# Design review: a minibinder for a cupin barrel protein

The starting design was a 69-residue minibinder of four strands and a helix, modelled with the edge of its sheet joined to a strand of its target, Cupin 2 conserved barrel domain protein.

Target sequence: MTSNETGAGNGIFRRTVLKAGTATLGALGLGMITPVTASGQESTHSSETEEVDSPVGFGVEVLAGHANFPDEVAAEFRTTYDEGDSEAIVSNLPSDASSVIVAKVTWEPEGTSGWHTHPGPVIVSVAEGELQLINERDCVERTYGAGEAFIDPGQGNIHVASNPSTTDTAVAYATFLGVPDGEPATVWVAPADC

Starting design: SDEEEEIKLKKGNIEVDIKIKVKGEKKKAEITLNIKTKHATTELKLFFPKFNSAAIAIVSIIVYFLIKS

Predicted structure:
């Protein structure tokens, strides 16, 4: 734990942030994360109940995780959709963001994540193909292609991501914040009534 | 002393505006990412008890994977 109770000066903090916002970001992120999945736990469809949804044609490769930051970090999240008839999707309380998992997620043609939740925020960047996202809160179908991204607030937001293509694979990178130690990053639930 | 910095990044249709506020002797930090994506605008606020290299790493990971593709 680093304690800096005497300030080094505002200029030092400013320069550090600016360096982090440029080329240093990529190198730092890659250097901290191992691609070996020994402890990160792939999300599995081991649910035994008939009431919960199940993934189909859906694969998760943990690239890095579960890494805890040395300090407690909280997150607060609010997404407002551009479409005029959709409600904002928000986290209602600050959530834990003191850990990170990074995964590569693959959907086979017509594959689906199944309806699920995450304990904390998830940033999803689509690298290949297209994904359809539906959130239970508004039941609006939104499509994201390569180079596009969406953010799930976590905290029980029920959603599903599916590959509408009959021929092409979809690939995304997912960054999970605040998954508790020893707990799953993804919790499958009954399909939403959309 | 208090300080505030702003960093703007853009790749394709993803725009990220990062505002960093550091306050007090303990250097508590509030980092706000205003993220414009297809269909939505997201405000993500991160609250750190100290602005240090771990805070930079968290933001770096988020931004890197947000704009990686």
């Amino acid at each position: 734990m680093t304690s800096n109770e005497t300030g080094a000066g505002n200029g030092i903090f400013r320069r550090t942030v600016l360096k982090a916002g440029t080329a240093t970001l990529g190198a730092l992120g890659l250097g901290m994360i191992t691609p070996v999945t020994a402890s990160g736990q792939e999300s599995t469809h081991s649910s035994e109940t008939e009431e919960v949804d199940s993934p189909v044609g859906f694969g998760v490769e943990v690239l890095a995780g579960h890494a805890n930051f040395p300090d407690e970090v909280a997150a607060e999240f609010r997404t407002t959709y551009d479409e005029g008839d959709s409600e904002a999707i928000v986290s209602n309380l600050p959530s834990d963001a003191s850990s990170v998992i990074v995964a590569k997620v693959t959907w086979e043609p017509e594959g689906t994540s199944g309806w699920h939740t995450h304990p904390g925020p998830v940033i999803v960047s689509v690298a290949e193909g297209e994904l359809q996202l539906i959130n239970e809160r508004d039941c609006v179908e939104r499509t994201y292609g390569a180079g596009e991204a969406f953010i799930d607030p976590g905290q029980g937001n029920i959603h599903v991501a599916s590959n509408p293509s009959t021929t092409d694979t979809a690939v995304a990178y997912a960054t999970f914040l605040g998954v508790p130690d020893g707990e799953p990053a993804t919790v499958w639930v009954a399909p939403a009534d959309c | 002393s208090d300080e505030e910095e702003e960093i703007k990044l853009k790749k394709g249709n993803i725009e990220v505006d990062i505002k960093i506020k550091v306050k007090g002797e303990k250097k508590k930090a509030e980092i706000t990412l205003n993220i414009k994506t297809k269909h939505a605008t997201t405000e993500l606020k991160l609250f750190f008890p100290k602005f240090n290299s771990a805070a930079i790493a968290i933001v770096s990971i988020i931004v890197y994977f947000l704009i990686k593709s």

Binder residues 39 to 47, mostly in the fourth strand, formed a ladder of backbone hydrogen bonds with target residues 82 to 74. The binder's helix lay against a largely hydrophobic surface that included target Phe69, Val102, Ile123, Tyr173 and Leu177. Salt bridges linked binder Glu5 to target Arg14 and binder Lys38 to target Glu148.

All structures and binding changes here came from a model's prediction and assessment of each interface, with nothing measured. Each mutant of the binder was made from, and compared with, the best design so far, called the baseline.

## 1. Thr42Ile and Phe51Asn

Together, Thr42Ile and Phe51Asn had a negative predicted effect, and neither was kept. On the fourth strand, isoleucine still touched target Ile151 but lost target Phe77 and could not supply threonine's hydrogen bond to target Thr79. In the following loop, Asn51 exchanged an aromatic contact with target Phe13 for a hydrogen bond to target Asp71. This mutant alone could not separate the two effects.

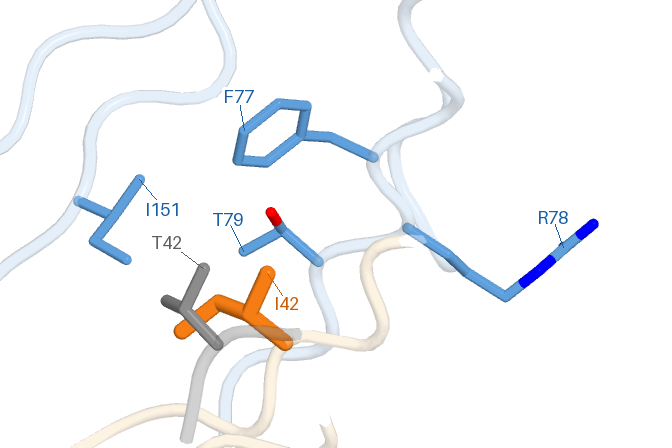
Thr42Ile, with the old side chain in gray, the new one in orange, and target Phe77, Arg78, Thr79 and Ile151 in blue. In every panel, a dashed line is a polar contact in that particular model; only those that persist from model to model count as bonds in the text.

## 2. Ser60Ala

Ser60Ala left predicted binding about the same, so the baseline stood. This helix serine had only grazed target Ala20, while alanine met target Met1. Further contacts appeared near target Ile12, without evident benefit.

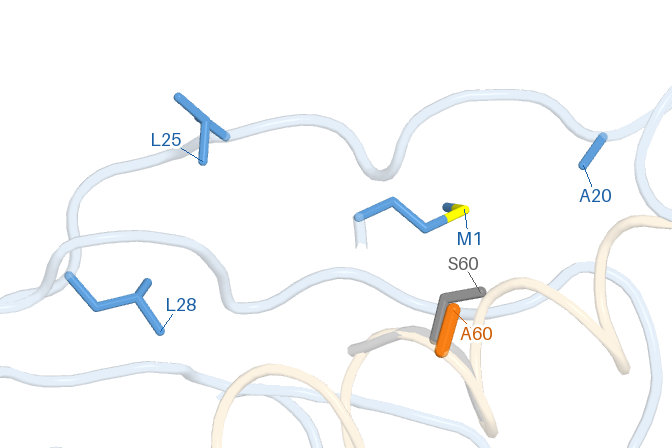
Ser60Ala beside target Met1, Ala20, Leu25 and Leu28.

## 3. Phe51Asn

On its own, Phe51Asn had a neutral predicted effect and was not adopted. The loop residue lost target Phe13 and found no lasting partner, and the binder shifted its position. Since this was tolerated, the first mutant's decline probably arose from Thr42Ile or from the combination.

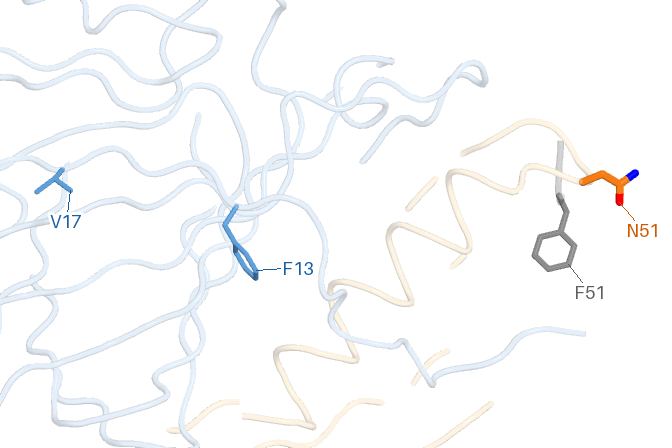
Phe51Asn with target Phe13 and Val17.

## 4. Ile7Thr

By the model, the Ile7Thr mutant was about as likely to bind as the baseline, which stayed in place. On the first strand, isoleucine had rested against target Val17 and Leu18, whereas the smaller, polar threonine merely brushed target Arg14. That hydrophobic contact appeared dispensable.

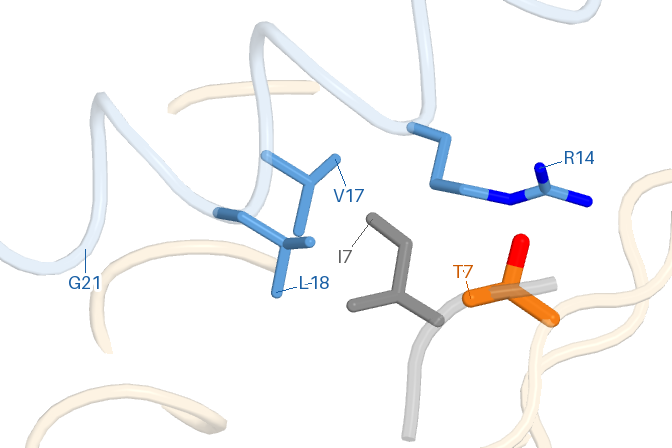
Ile7Thr near target Arg14, Val17, Leu18 and Gly21.

## 5. Ser69Thr

Ser69Thr made no appreciable difference to the prediction and was set aside. At the binder's C-terminus, threonine preserved serine's hydroxyl and its hydrogen bonds to target Ser125 and the backbone of target Val126. Added packing against Val126 brought no apparent advantage.

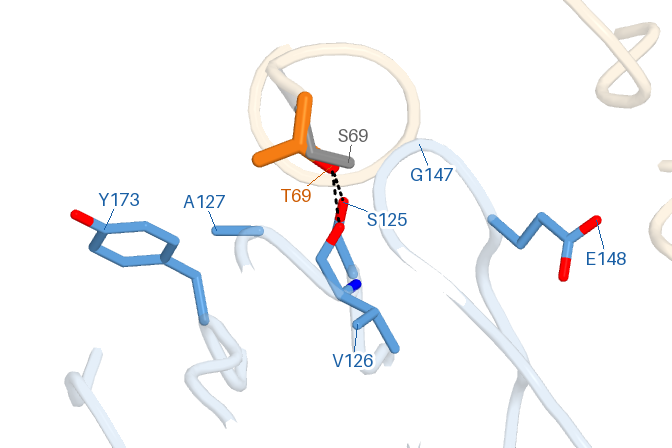
Ser69Thr with target Ser125, Val126, Ala127 and their neighbours.

## 6. Leu46Lys

The predicted effect of Leu46Lys was negative, and leucine stayed. Both side chains reached from the fourth strand to target Val73 and Ala75, but with lysine the binder shifted, and its Phe47 and Pro49 lost their packing against target Ala74 and Asp71. A charged group probably suited this nonpolar patch poorly, even though lysine's hydrocarbon stem could touch it.

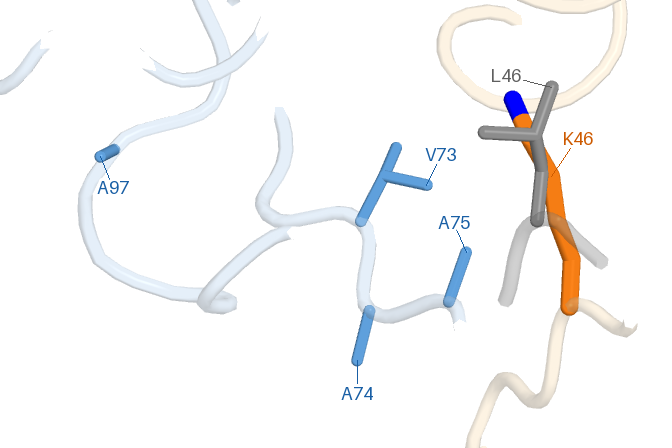
Leu46Lys beside target Val73, Ala74, Ala75 and Ala97.

## 7. Ala57Leu

Ala57Leu was neutral in the model and was not carried forward. Alanine at this helix position had no consistent partner on the target, and the longer leucine reached target Phe69. An extra hydrophobic contact was not enough to improve the prediction.

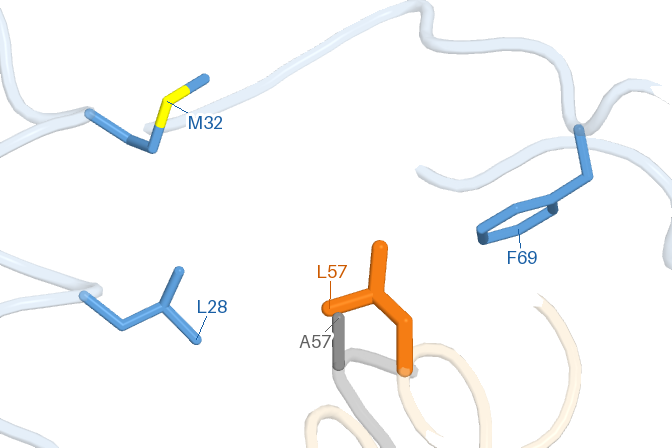
Ala57Leu with target Leu28, Met32 and Phe69.

## 8. Leu66Gln

Leu66Gln made the design far less likely to bind, by the model, and was rejected. Near the end of the helix, leucine had nestled against target Ile123 while its backbone hydrogen-bonded to target Ser125. Glutamine made only glancing contact there, and binder Ile62 and Lys68 lost their contacts with target Leu177 and Tyr173. Replacing a hydrophobic anchor with a polar amide seemed to loosen this stretch of the interface.

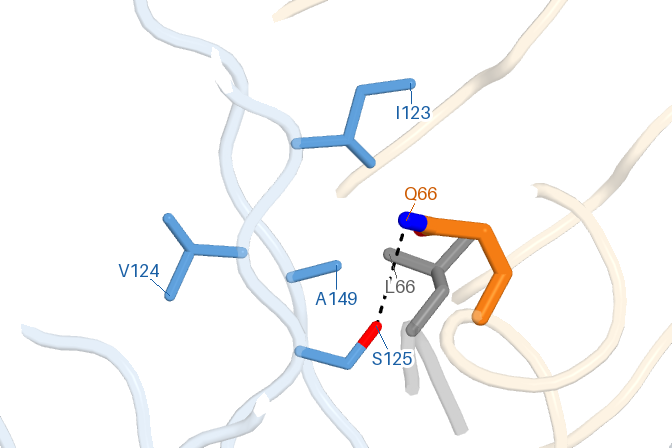
Leu66Gln near target Ile123, Val124, Ser125 and Ala149.

## 9. Ile58Tyr

Ile58Tyr had a positive predicted effect and became the baseline. From the helix, isoleucine had contacted only target Phe69. Tyrosine kept that contact, extended to target Ala97, Ser98 and Val100, and hydrogen-bonded to the backbone of Ala97. Its ring plausibly filled space that isoleucine left open, while placing a hydroxyl within reach of a polar partner.

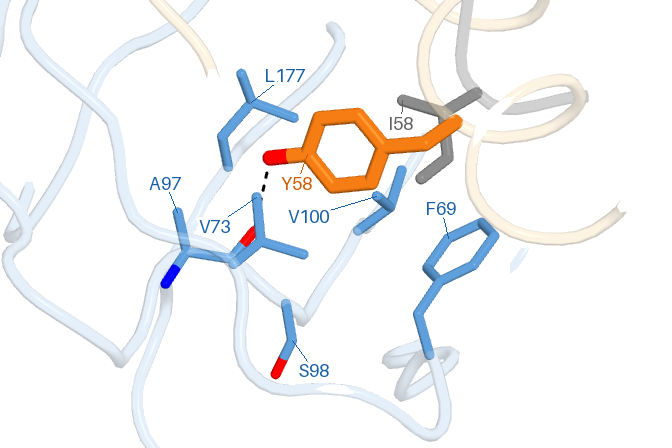
Ile58Tyr among target Phe69, Val73, Ala97, Ser98, Val100 and Leu177.

## 10. Leu44Lys and Tyr58Phe

Pairing Leu44Lys with Tyr58Phe had a strongly negative predicted effect, and both were discarded. Lysine kept leucine's contact with target Phe77 but brought a charge to the fourth strand's hydrophobic face. Phe58 touched target Phe69 and Val73, having lost tyrosine's hydrogen bond and its reach to target Ala97, Ser98 and Val100. Either mutation, or both, could have caused the drop.

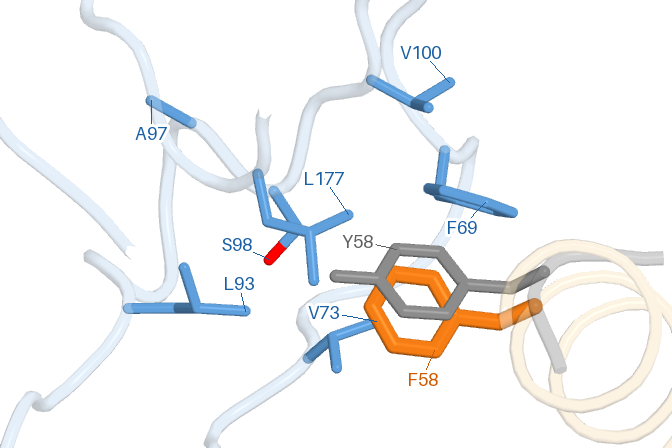
Tyr58Phe with target residues including Phe69, Val73, Ala97, Ser98 and Val100.

## 11. Phe65Tyr

With Phe65Tyr, predicted binding was essentially unchanged, and phenylalanine remained. Either ring at this helix position lay against target Val102 and Tyr173. The added hydroxyl found no hydrogen-bond partner on the target, which may be why it offered nothing here.

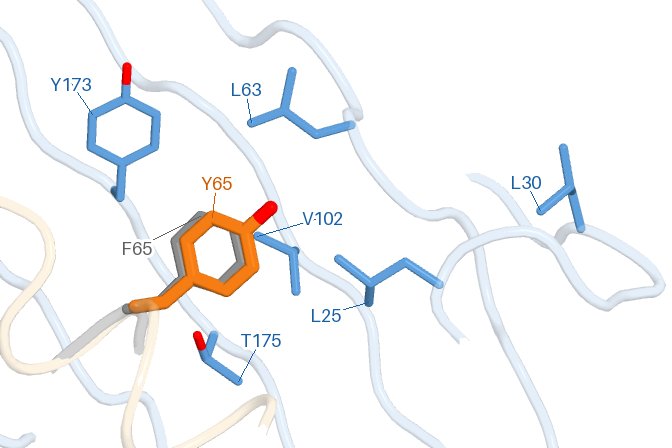
Phe65Tyr beside target residues including Leu63, Val102, Tyr173 and Thr175.

## 12. Ser69Asp

The model found the Ser69Asp mutant neither more nor less likely to bind, and the baseline held. Aspartate gave up serine's hydrogen bonds to target Ser125 and Val126 and made no stable contact in their place. Together with the threonine result, this suggested that the terminal side chain contributed little.

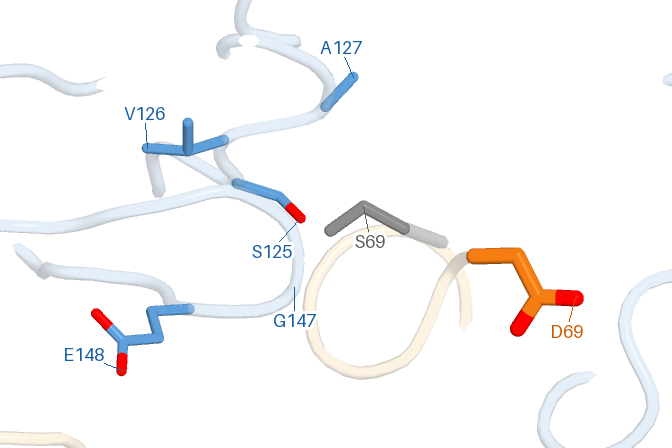
Ser69Asp near target Ser125, Val126, Ala127, Gly147 and Glu148.

## 13. Tyr58Met and Leu66Tyr

The mutant carrying Tyr58Met and Leu66Tyr was less likely to bind, by the model, and was dropped. Like phenylalanine, Met58 touched target Phe69 and Val73 without tyrosine's bond to target Ala97. Tyr66 retained target Ile123 and added target Ala149 and Ile151, but lost the backbone hydrogen bond to target Ser125. The cost may have come from losing Tyr58, from added bulk at binder position 66, or from both.

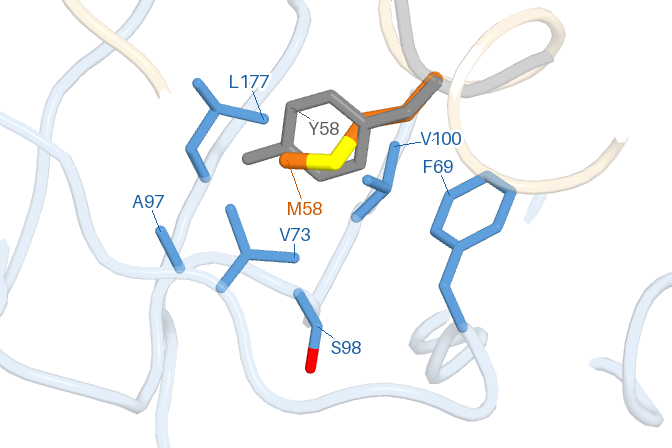
Tyr58Met among target Phe69, Val73, Ala97, Ser98, Val100 and Leu177.

## 14. Thr37Val

Thr37Val had a neutral predicted effect and was not retained. Valine has nearly threonine's shape, with a methyl replacing the hydroxyl, and both met target Ala149 from the third strand. The hydroxyl appeared unnecessary for this contact.

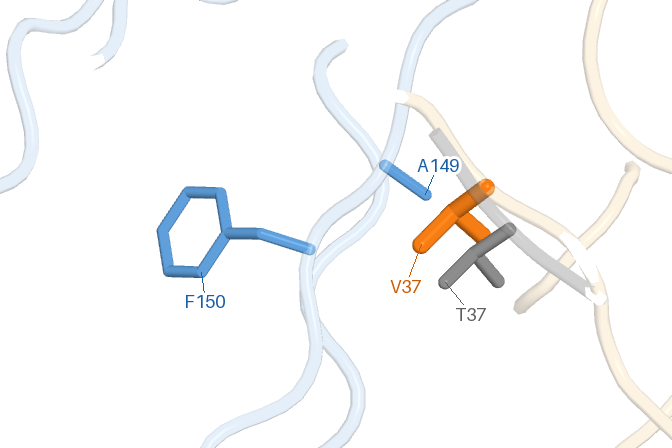
Thr37Val with target Ala149 and Phe150.

## 15. Ile31Leu and Ile67Phe

Ile31Leu and Ile67Phe together made binding more likely, by the model, and both entered the baseline. Binder residue 31, on the third strand, contacted target Phe13 before and after, and helix residue 67 likewise stayed against target Gly21. A better fit around the target's N-terminal helical region was possible, but the unchanged partners did not explain the gain, and neither mutation could be credited separately.

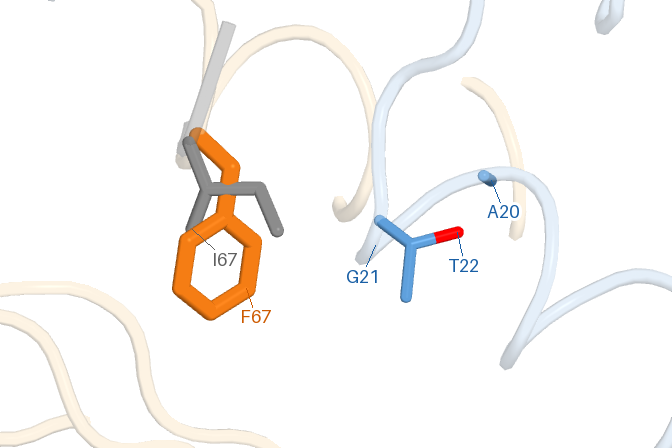
Ile67Phe beside target Ala20, Gly21 and Thr22.

## 16. Lys50Tyr

The prediction hardly moved with Lys50Tyr, so lysine was kept. Tyrosine settled against target Asp71, which the loop lysine had only skimmed. Closer contact between these loops seemed to matter little.

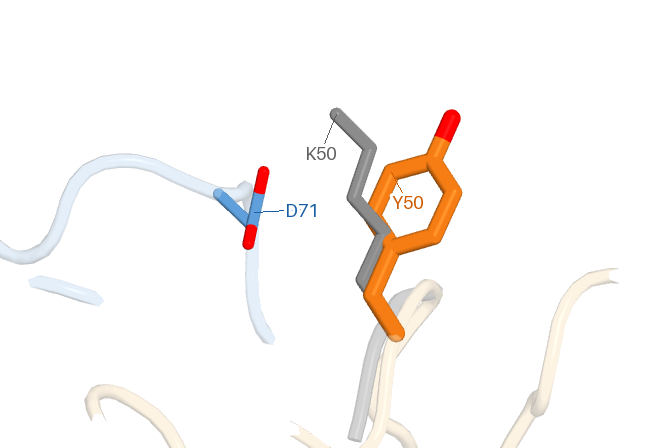
Lys50Tyr near target Asp71, with the old binder superimposed on the new pose.

## 17. Thr42Asn

For Thr42Asn the predicted effect was positive, and the mutation joined the baseline. Asparagine preserved threonine's hydrogen bond to target Thr79 and its contact with target Ile151, while other packing moved from Thr79 to target Phe77. Nearby, binder Leu44 gained contact with target Leu177. Read alongside the isoleucine mutant, this suggested a preference for a hydrogen-bonding side chain, with the amide perhaps fitting better than branched threonine.

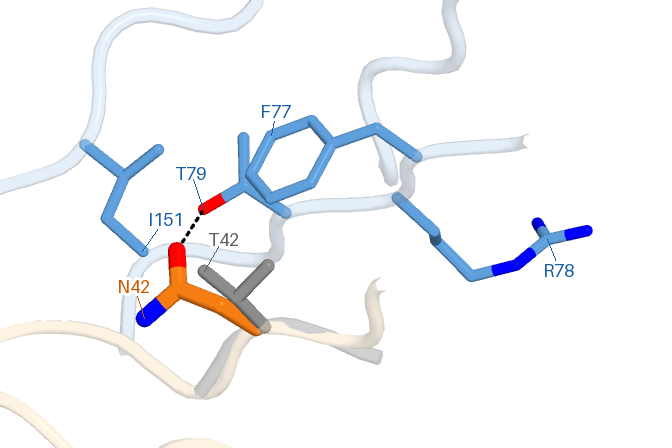
Thr42Asn with target Phe77, Arg78, Thr79 and Ile151.

## 18. Phe65Tyr and Phe67Leu

Combining Phe65Tyr and Phe67Leu had no clear predicted effect, and neither was adopted. Tyr65 maintained the helix's contacts with target Val102 and Tyr173, and Leu67 that with target Gly21. Because Phe65Tyr alone had also been neutral, binder position 67 probably did not require an aromatic ring.

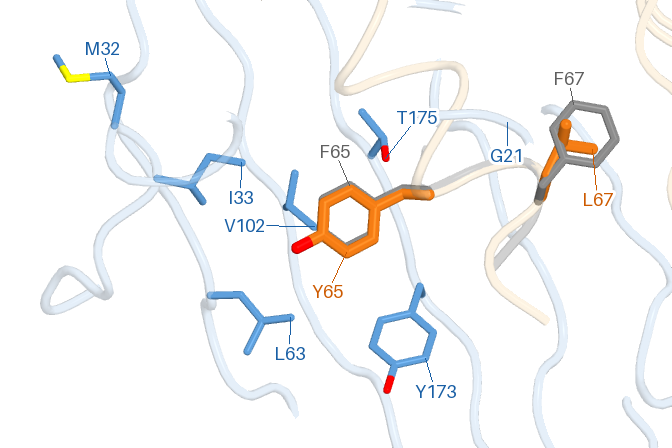
Phe65Tyr and Phe67Leu with target residues including Gly21, Val102 and Tyr173.

## The best design and what the target favored

The best design carried Ile31Leu, Thr42Asn, Ile58Tyr and Ile67Phe. By the model, it was far more likely to bind than the starting design, and its interface was predicted with confidence.

Final design: SDEEEEIKLKKGNIEVDIKIKVKGEKKKAELTLNIKTKHATNELKLFFPKFNSAAIAYVSIIVYFLFKS

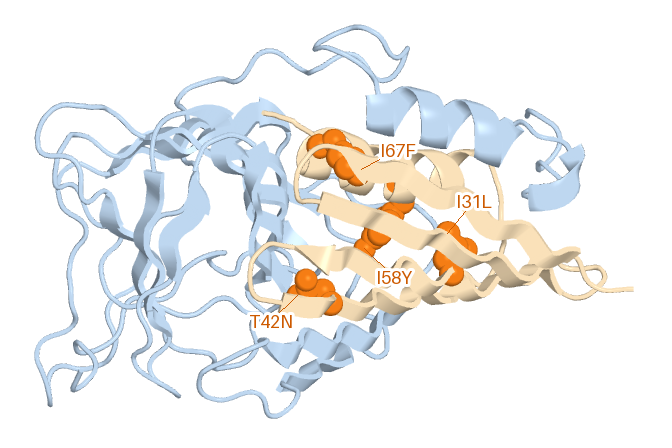
The whole final complex, with the target in pale blue, the binder in pale orange and the side chains that differ from the start as orange spheres.

The predictions favored a binder that paired an edge strand with target residues 74 to 82 and laid a helix across the adjoining hydrophobic surface. On that strand, binder position 42 did best with asparagine, a compact polar residue able to hydrogen-bond to target Thr79. Leucine was preferred to lysine at binder position 46, and possibly at 44, where lysine was tried only alongside another mutation.

On the helix, the clearest preferences were tyrosine at position 58, spanning from target Phe69 to the backbone of target Ala97, and leucine at position 66, against target Ile123. Binder Leu31 and Phe67 were favored as a pair, although leucine also appeared to serve at 67, and either phenylalanine or tyrosine suited 65. Binder positions 7, 37, 50, 51, 57, 60 and 69 tolerated the substitutions tried, even when contacts came or went.

Among single mutations, the predictions argued most strongly against a polar amide at binder position 66, followed by a positive charge at 46. With less certainty, because the evidence came from double mutants, they also argued against removing the hydrogen-bonding group at binder position 42 or 58.